# Swapping nanobody side chains against a fungal DRBM protein

The target is a DRBM domain-containing protein from Sordariomycetes.

Target sequence: MSQQWQSKLQNACQKMQMPPPKFHVVSDRRGGRTAWSCRVEVNGQLIDARFWFDGKNLENAKEDAAEVALNHIISTTSPSSASSRHSIW

Starting nanobody, numbered sequentially: EVQLVESGGGLVKPGGSLRLSCAASGFTFSDYLMAWFRQAPGKEREFVSAITESGSTYYADSVKGRFTISRDNAKNSLYLQMNSLRAEDTAVYYCARGKPRGYLDFTEFYDYWGQGTLVTVSS

In silico complex, binder last:
């Protein structure tokens, strides 16, 4: 299940009639190695992933970004659930 | 006095399975990202898998589809189910405590480590 969150995010965007998500890989130099993370553009917003990964694990960065973005979409587009869930911060 | 104690290592034939456990104490286990690393003789410690405090999982490419990380917050325990084991999986496996955000597959991200449990995959 190497793209579980990416598939869920794409499906959610389609069901909510939003454009497909766009993933932007970013890099940072850390201790002589390059660390990678991802930002995803959803509904006109850029959403940052939580973690940075070694380059050999870059797909994890996309999965992290997709999970954060999906949770963001659910929190901002599900008014019936807003009254019964904790704030997403 | 944070403590992480691994168990479940042993000798297994290629293609076999093992389940590793890590018993945690001295901190609120459910608040922390937890990970498995491994170190083969003569090599640097390498990332195997992590599970966040919310249950999200991450794997090194070399173990995806064969290993499954899990946690039981009621038992303060971290687990690694290892299937389809190969000779290159031979290593000392370490349980480690991480932070909610940061550089997930870098050893510097982890502040406490267990003493390790040896896994040997040999015919």

All structures and binding outcomes here are computed predictions, with no experiment behind them.

## 1. Y58W+G102E+F109M

Binder Y58, in CDR2, hydrogen-bonds to target R50 and rests against F51, F53, N60 and D64. In CDR3, G102 pairs backbones with target W52, and F109 touches target F51. These swaps are predicted to make the binder far less potent than the starting design, our baseline. No reliable pose emerges, so the cause stays open.

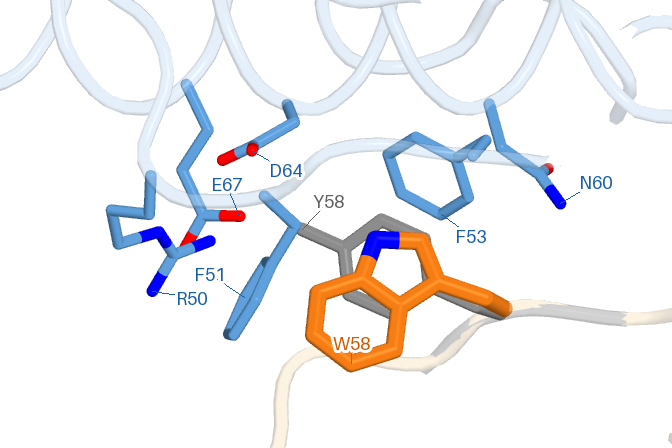
Y58W laid onto the baseline pose, with the old side chain gray, the new orange, and target residues including R50, F51 and F53 blue. In every panel, a dashed line is a polar contact in that particular model; the text counts only contacts that most of the models share.

## 2. S56K+R101E+L104F

Binder S56 hydrogen-bonds to target E67, R101 lies against target R50, and L104 contacts target F51, F53 and the W52 backbone. This variant is expected to bind far less strongly. Its placement is uncertain, but phenylalanine may crowd the target's aromatic rings.

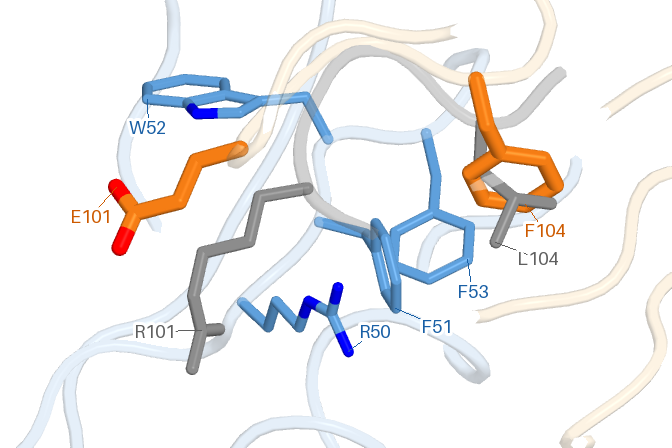
L104F and R101E beside target R50, F51, W52 and F53.

## 3. T52L+F106Y+T107E

Binder T52 touches target F51, F106 covers target R33, A35, F53 and D54, and T107 has no lasting partner. The computed effect on binding is negative. With no dependable pose, I can only suspect that leucine is too bulky at 52.

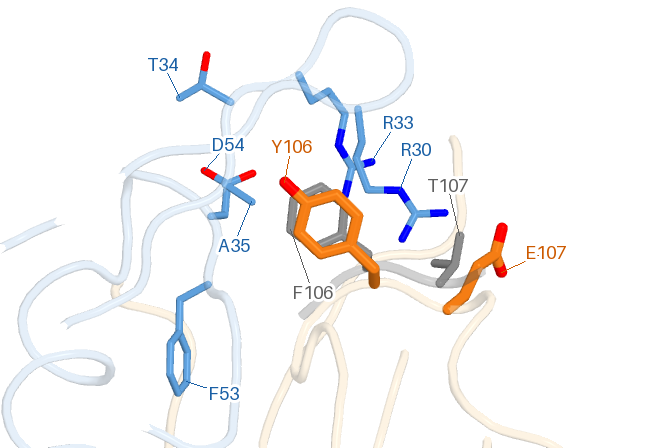
F106Y and T107E near target R33, A35, F53 and D54.

## 4. Y59R+R101G+Y103R

The binder's Y59 backbone bonds to target N60, and R101 touches target R50. Binder Y103 hydrogen-bonds to target D28 and R30 and leans on A35 and W52. The model suggests affinity stays about where it was, and the baseline is kept.

Binder R59 retains the backbone bond, while G101 loses contact. R103 forms a salt bridge with target D28 but sits near positively charged R30, so gains and losses may cancel.

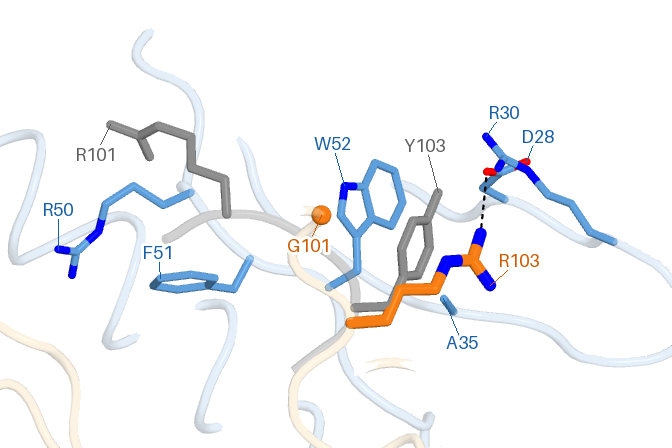
Y103R and R101G with target D28, R30, A35 and R50.

## 5. Y59S+Y103F+E108P

Binder Y59 reaches target N60 through its backbone, Y103 bonds to target D28 and R30, and E108 makes no steady contact. Predicted binding trails the baseline's, and the pose is unresolved. Losing the hydroxyl at 103 could matter, as could constraining CDR3 with proline at 108.

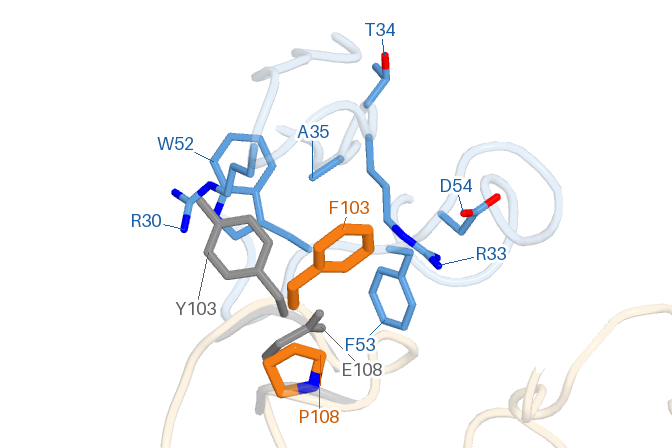
Y103F and E108P near target R30, A35 and W52.

## 6. T52D+G102V+D105K

Binder T52 meets target F51, G102 pairs with target W52, and D105 hydrogen-bonds to target N57 and the D54 backbone. In the model, this binder greatly underperforms the baseline and finds no convincing pose. Lysine cannot accept hydrogen bonds as aspartate does, which may contribute.

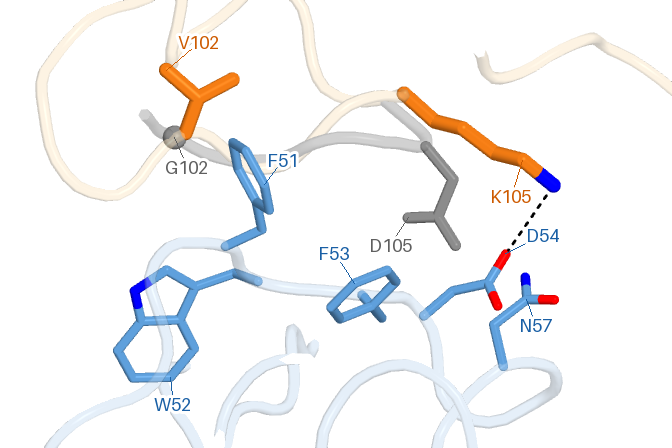
D105K and G102V beside target W52, D54 and N57.

## 7. P100A+G102D+D105N

Binder P100 grazes target F51, while G102 and D105 hold target W52, D54 and N57 through hydrogen bonds. The swaps are predicted to leave the binder far less potent. No trustworthy contacts explain this, though replacing both a proline and a glycine could reshape CDR3.

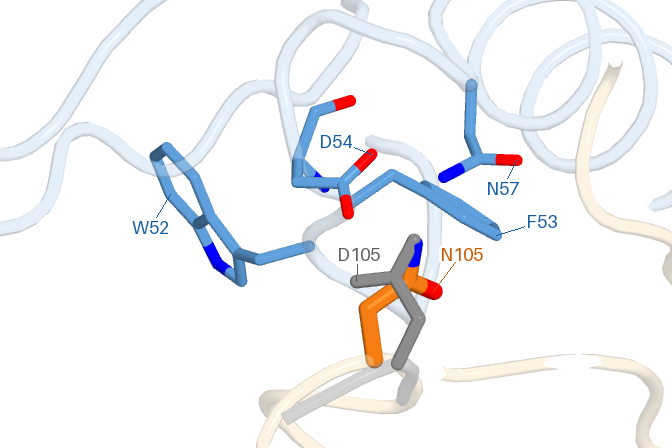
D105N with target F53, D54 and N57.

## 8. R101Y+F106Y+F109Y

Binder R101 rests on target R50, F106 on the target patch around A35 and F53, and F109 on target F51. The variant is expected to bind less strongly. Its pose is unsettled, so I cannot separate the added hydroxyls from the lost arginine.

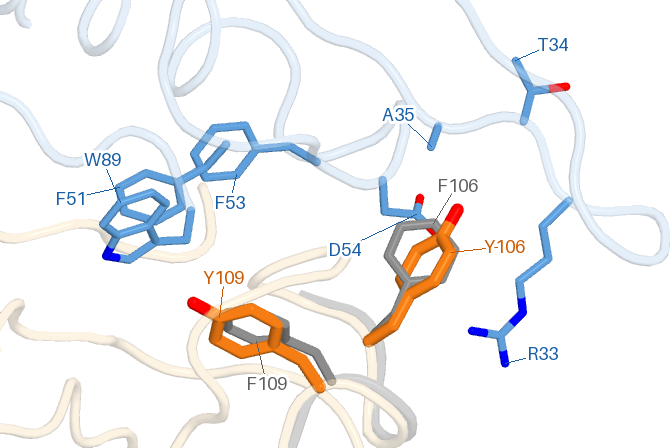
F106Y and F109Y near target R33, A35, F51 and F53.

## 9. T52L+E53W+F106S

Binder T52 touches target F51, E53 has no stable partner, and F106 lies across target R33, A35, F53 and D54. The modelled effect is strongly negative, with no reliable pose. T52L has now appeared in two losing variants, which is suggestive but does not isolate it.

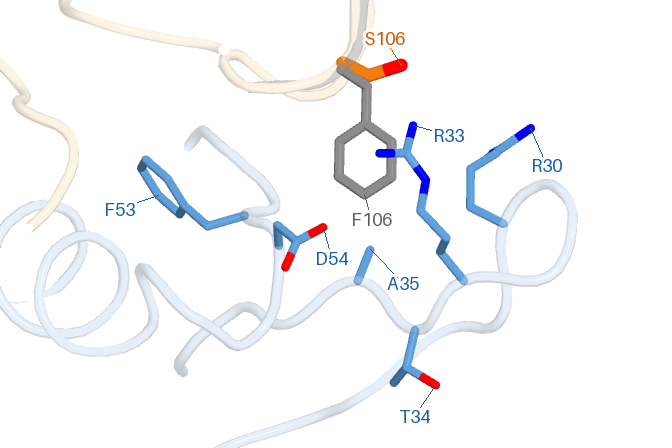
F106S laid onto the baseline pose, with target R33, A35, F53 and D54.

## 10. S56Q+F106D+F109E

Binder S56 hydrogen-bonds to target E67, while F106 and F109 meet the target around F53 and F51 respectively. The model puts affinity far higher than before, and this becomes the baseline.

The pose shifts. Binder Q56 lies against target W5 and E67, S54 also reaches W5, and T52 trades target F51 for a hydrogen bond to E67. Binder Y103 loses its bonds to target D28 and R30, and neither D106 nor E109 makes steady contact. Glutamine's reach may help seat CDR2, and the acids may suit an arginine-rich target surface, but the credit belongs to the set.

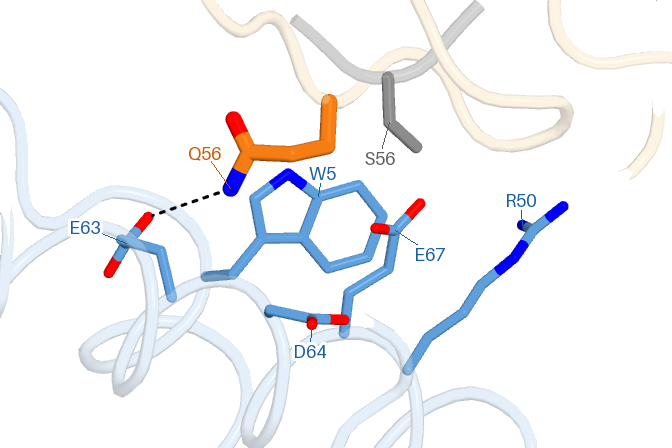
S56Q beside target W5, R50 and E67.

## 11. E53Y+S54H+Y103K

In the new baseline, binder E53 forms a salt bridge with target R50, S54 contacts target W5, E67 and N71, and Y103 rests on target A35 and W52. Predicted binding falls far behind the baseline's. No clear pose survives; losing the salt bridge and enlarging a snug serine are plausible costs.

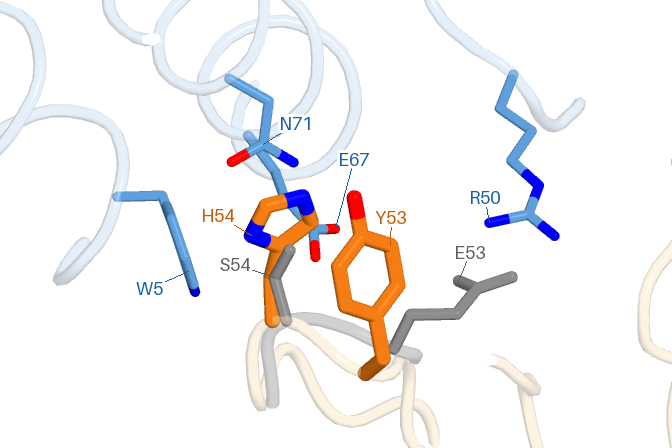
S54H and E53Y laid onto the baseline pose, with target W5, R50, E67 and N71.

## 12. L33W+Q56I+Y103Q

Binder L33, in CDR1, touches target F51, Q56 meets target W5 and E67, and Y103 meets target A35 and W52. This binder is computed to perform far below the baseline. It cannot be placed reliably, though tryptophan may overfill the space beside target F51.

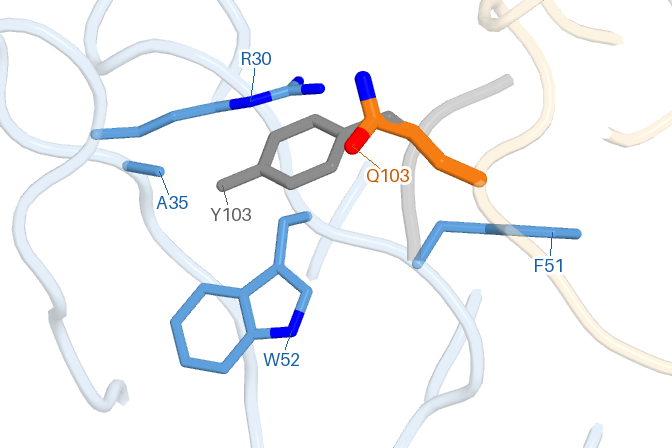
Y103Q laid onto the baseline pose, near target A35 and W52.

## 13. G102A+Y103Q+L104F

Binder G102 pairs backbones with target R50 and W52, Y103 touches target A35 and W52, and L104 sits against target F51 and F53. The swaps are predicted to make binding far weaker, leaving the pose uncertain. Both Y103Q and L104F featured in earlier losses, so the small alanine need not be responsible.

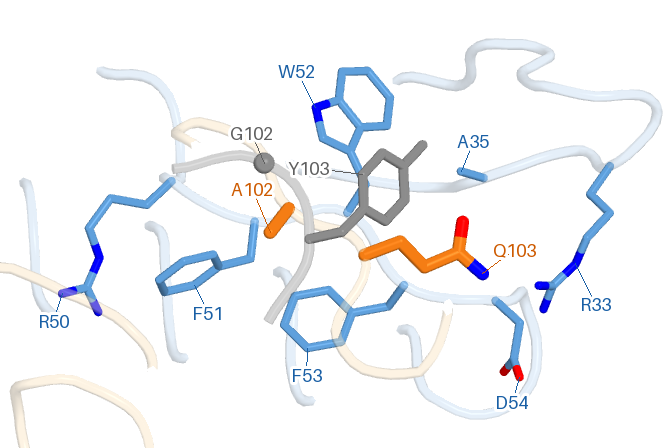
Y103Q and G102A with target A35, R50, F51 and W52.

## 14. T52S+G102P+L104I

Binder T52 hydrogen-bonds to target E67, G102 bonds to the target backbone at R50 and W52, and L104 contacts target F51 and F53. The variant is expected to bind more strongly, and all three swaps carry forward.

The pose moves again. Binder S52, P102 and I104 all touch target F51, and the latter two pair with the target's W52 backbone. Binder S54 gives up target W5 and N71 for hydrogen bonds to R50 and E67, while Q56 gains one to target W5. Proline lacks an amide hydrogen, consistent with the lost backbone bond to target R50, but its ring may compensate by adding packing and stiffening the loop.

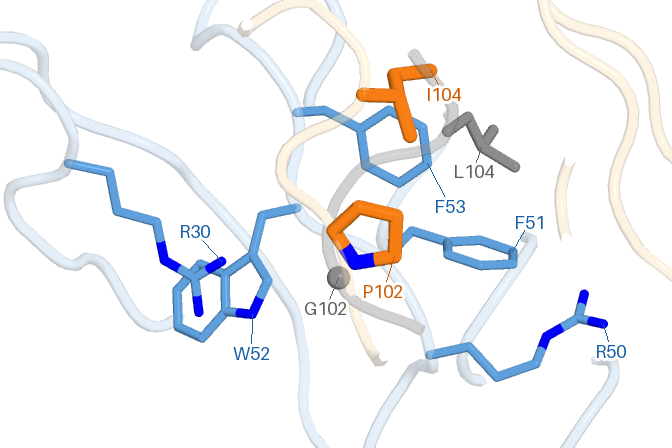
G102P and L104I beside target F51, W52 and F53.

## 15. L33R+R101Q+Y103I

Binder L33 touches target F51, and R101 now bonds to target R30 and A49 while lying along R50. Binder Y103 spreads over target R30, A35, W52, F53 and D54 and hydrogen-bonds to R33. The predicted effect is strongly negative, with no credible pose. Isoleucine probably cannot cover tyrosine's broad footprint, and a charge may fit poorly at 33.

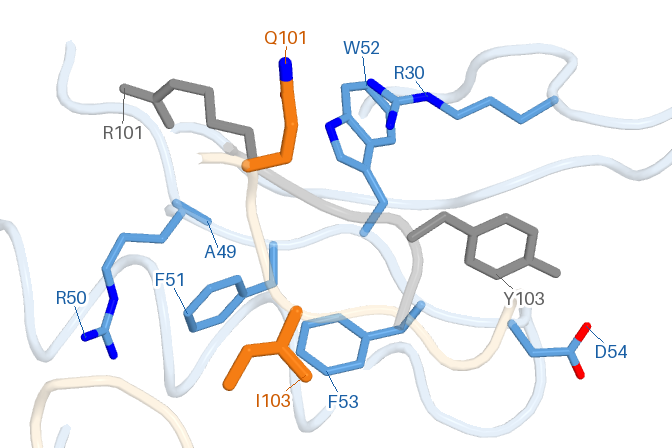
Y103I and R101Q laid onto the baseline pose, with target R30, A49, R50 and W52.

## 16. S52L+P102G+D106S

Binder S52 and P102 both rest on target F51, while D106 only brushes target R30, G31 and R33. The model suggests affinity ends up far lower, and offers no firm pose. Glycine may loosen the loop, and leucine at 52 again accompanies a loss.

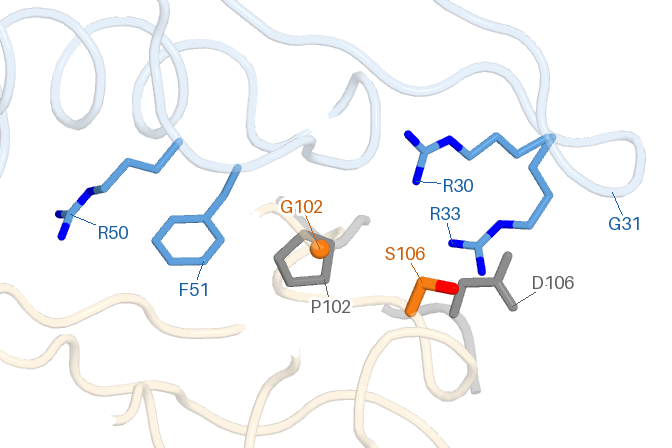
P102G and D106S near target R30, R33 and F51.

## 17. L33D+R101Y+Y103I

Binder L33 contacts target F51, R101 engages target R30, A49 and R50, and Y103 covers the target patch around R33 and W52. Modelled binding trails the baseline's by a wide margin. The new contacts are undetermined, but burying aspartate against a phenyl ring would probably be costly.

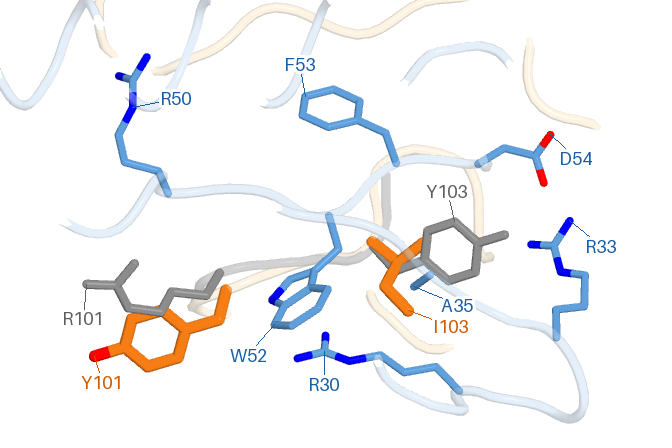
Y103I and R101Y laid onto the baseline pose, with target R30, R33, R50 and W52.

## 18. Y103G+D106N+E109R

Binder Y103 fills that same patch, D106 skims target R30, G31 and R33, and E109 now forms a salt bridge with target R30. This binder is predicted to underperform the baseline badly, and its pose is unclear. Removing the ring and turning charge attraction into repulsion could each hurt.

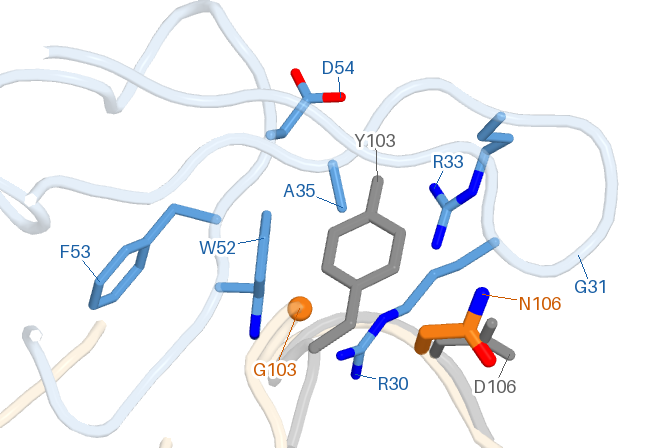
Y103G and D106N beside target R30, R33, A35 and W52.

## 19. Q56S+P102G+D105G

Binder Q56 hydrogen-bonds to target W5, P102 contacts target F51 and W52, and D105 lightly touches target R33 and D54. The swaps are computed to make the binder far less potent.

Binder S56 loses target W5 and merely grazes E67, while G105 brushes target D54. Binder G102 regains the backbone bond to target R50 but loses F51, and Y103 slips off target F53. The recovered bond apparently cannot repay the lost packing and added flexibility.

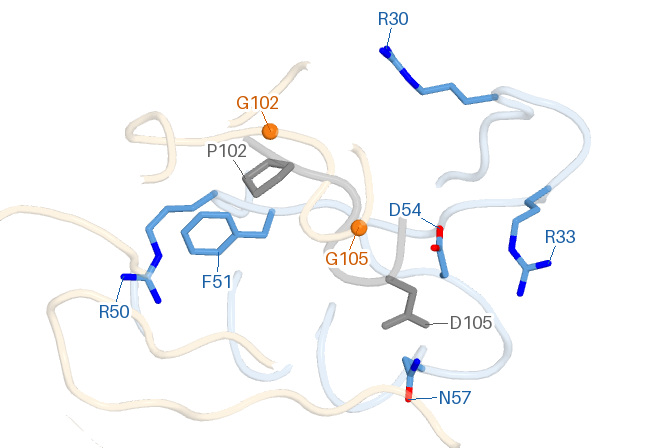
P102G and D105G with target R33, R50, F51 and D54.

## What the target wants

The best design is variant 14, carrying T52S+S56Q+G102P+L104I+F106D+F109E, and it is predicted to bind far better than the start.

Final sequence: EVQLVESGGGLVKPGGSLRLSCAASGFTFSDYLMAWFRQAPGKEREFVSAISESGQTYYADSVKGRFTISRDNAKNSLYLQMNSLRAEDTAVYYCARGKPRPYIDDTEEYDYWGQGTLVTVSS

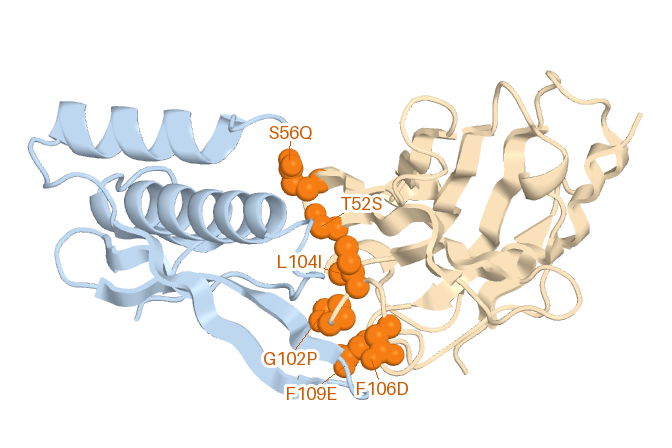
The final complex, with the target pale blue, the binder pale orange and side chains that differ from the start as orange spheres.

The predictions favor compact side chains around target F51, supplied by binder L33, S52, P102 and I104, with CDR3 pairing backbones with target W52. Binder Y103 provides a broad aromatic surface, Y58 rests on target F53 and N60, and R101 lies along target R50. Polar partners complete the site: binder Q56 for target W5, a small hydroxyl at 54 for target R50 and E67, and acids at 53 and 109 for target R50 and R30 respectively.

The predictions disfavor variants with bulk or charge at binder 33 or 52, phenylalanine at 104, a return to glycine at 102, or loss of Y103 or those acids in the later poses. Since every swap came with others, these preferences remain inferences about combinations.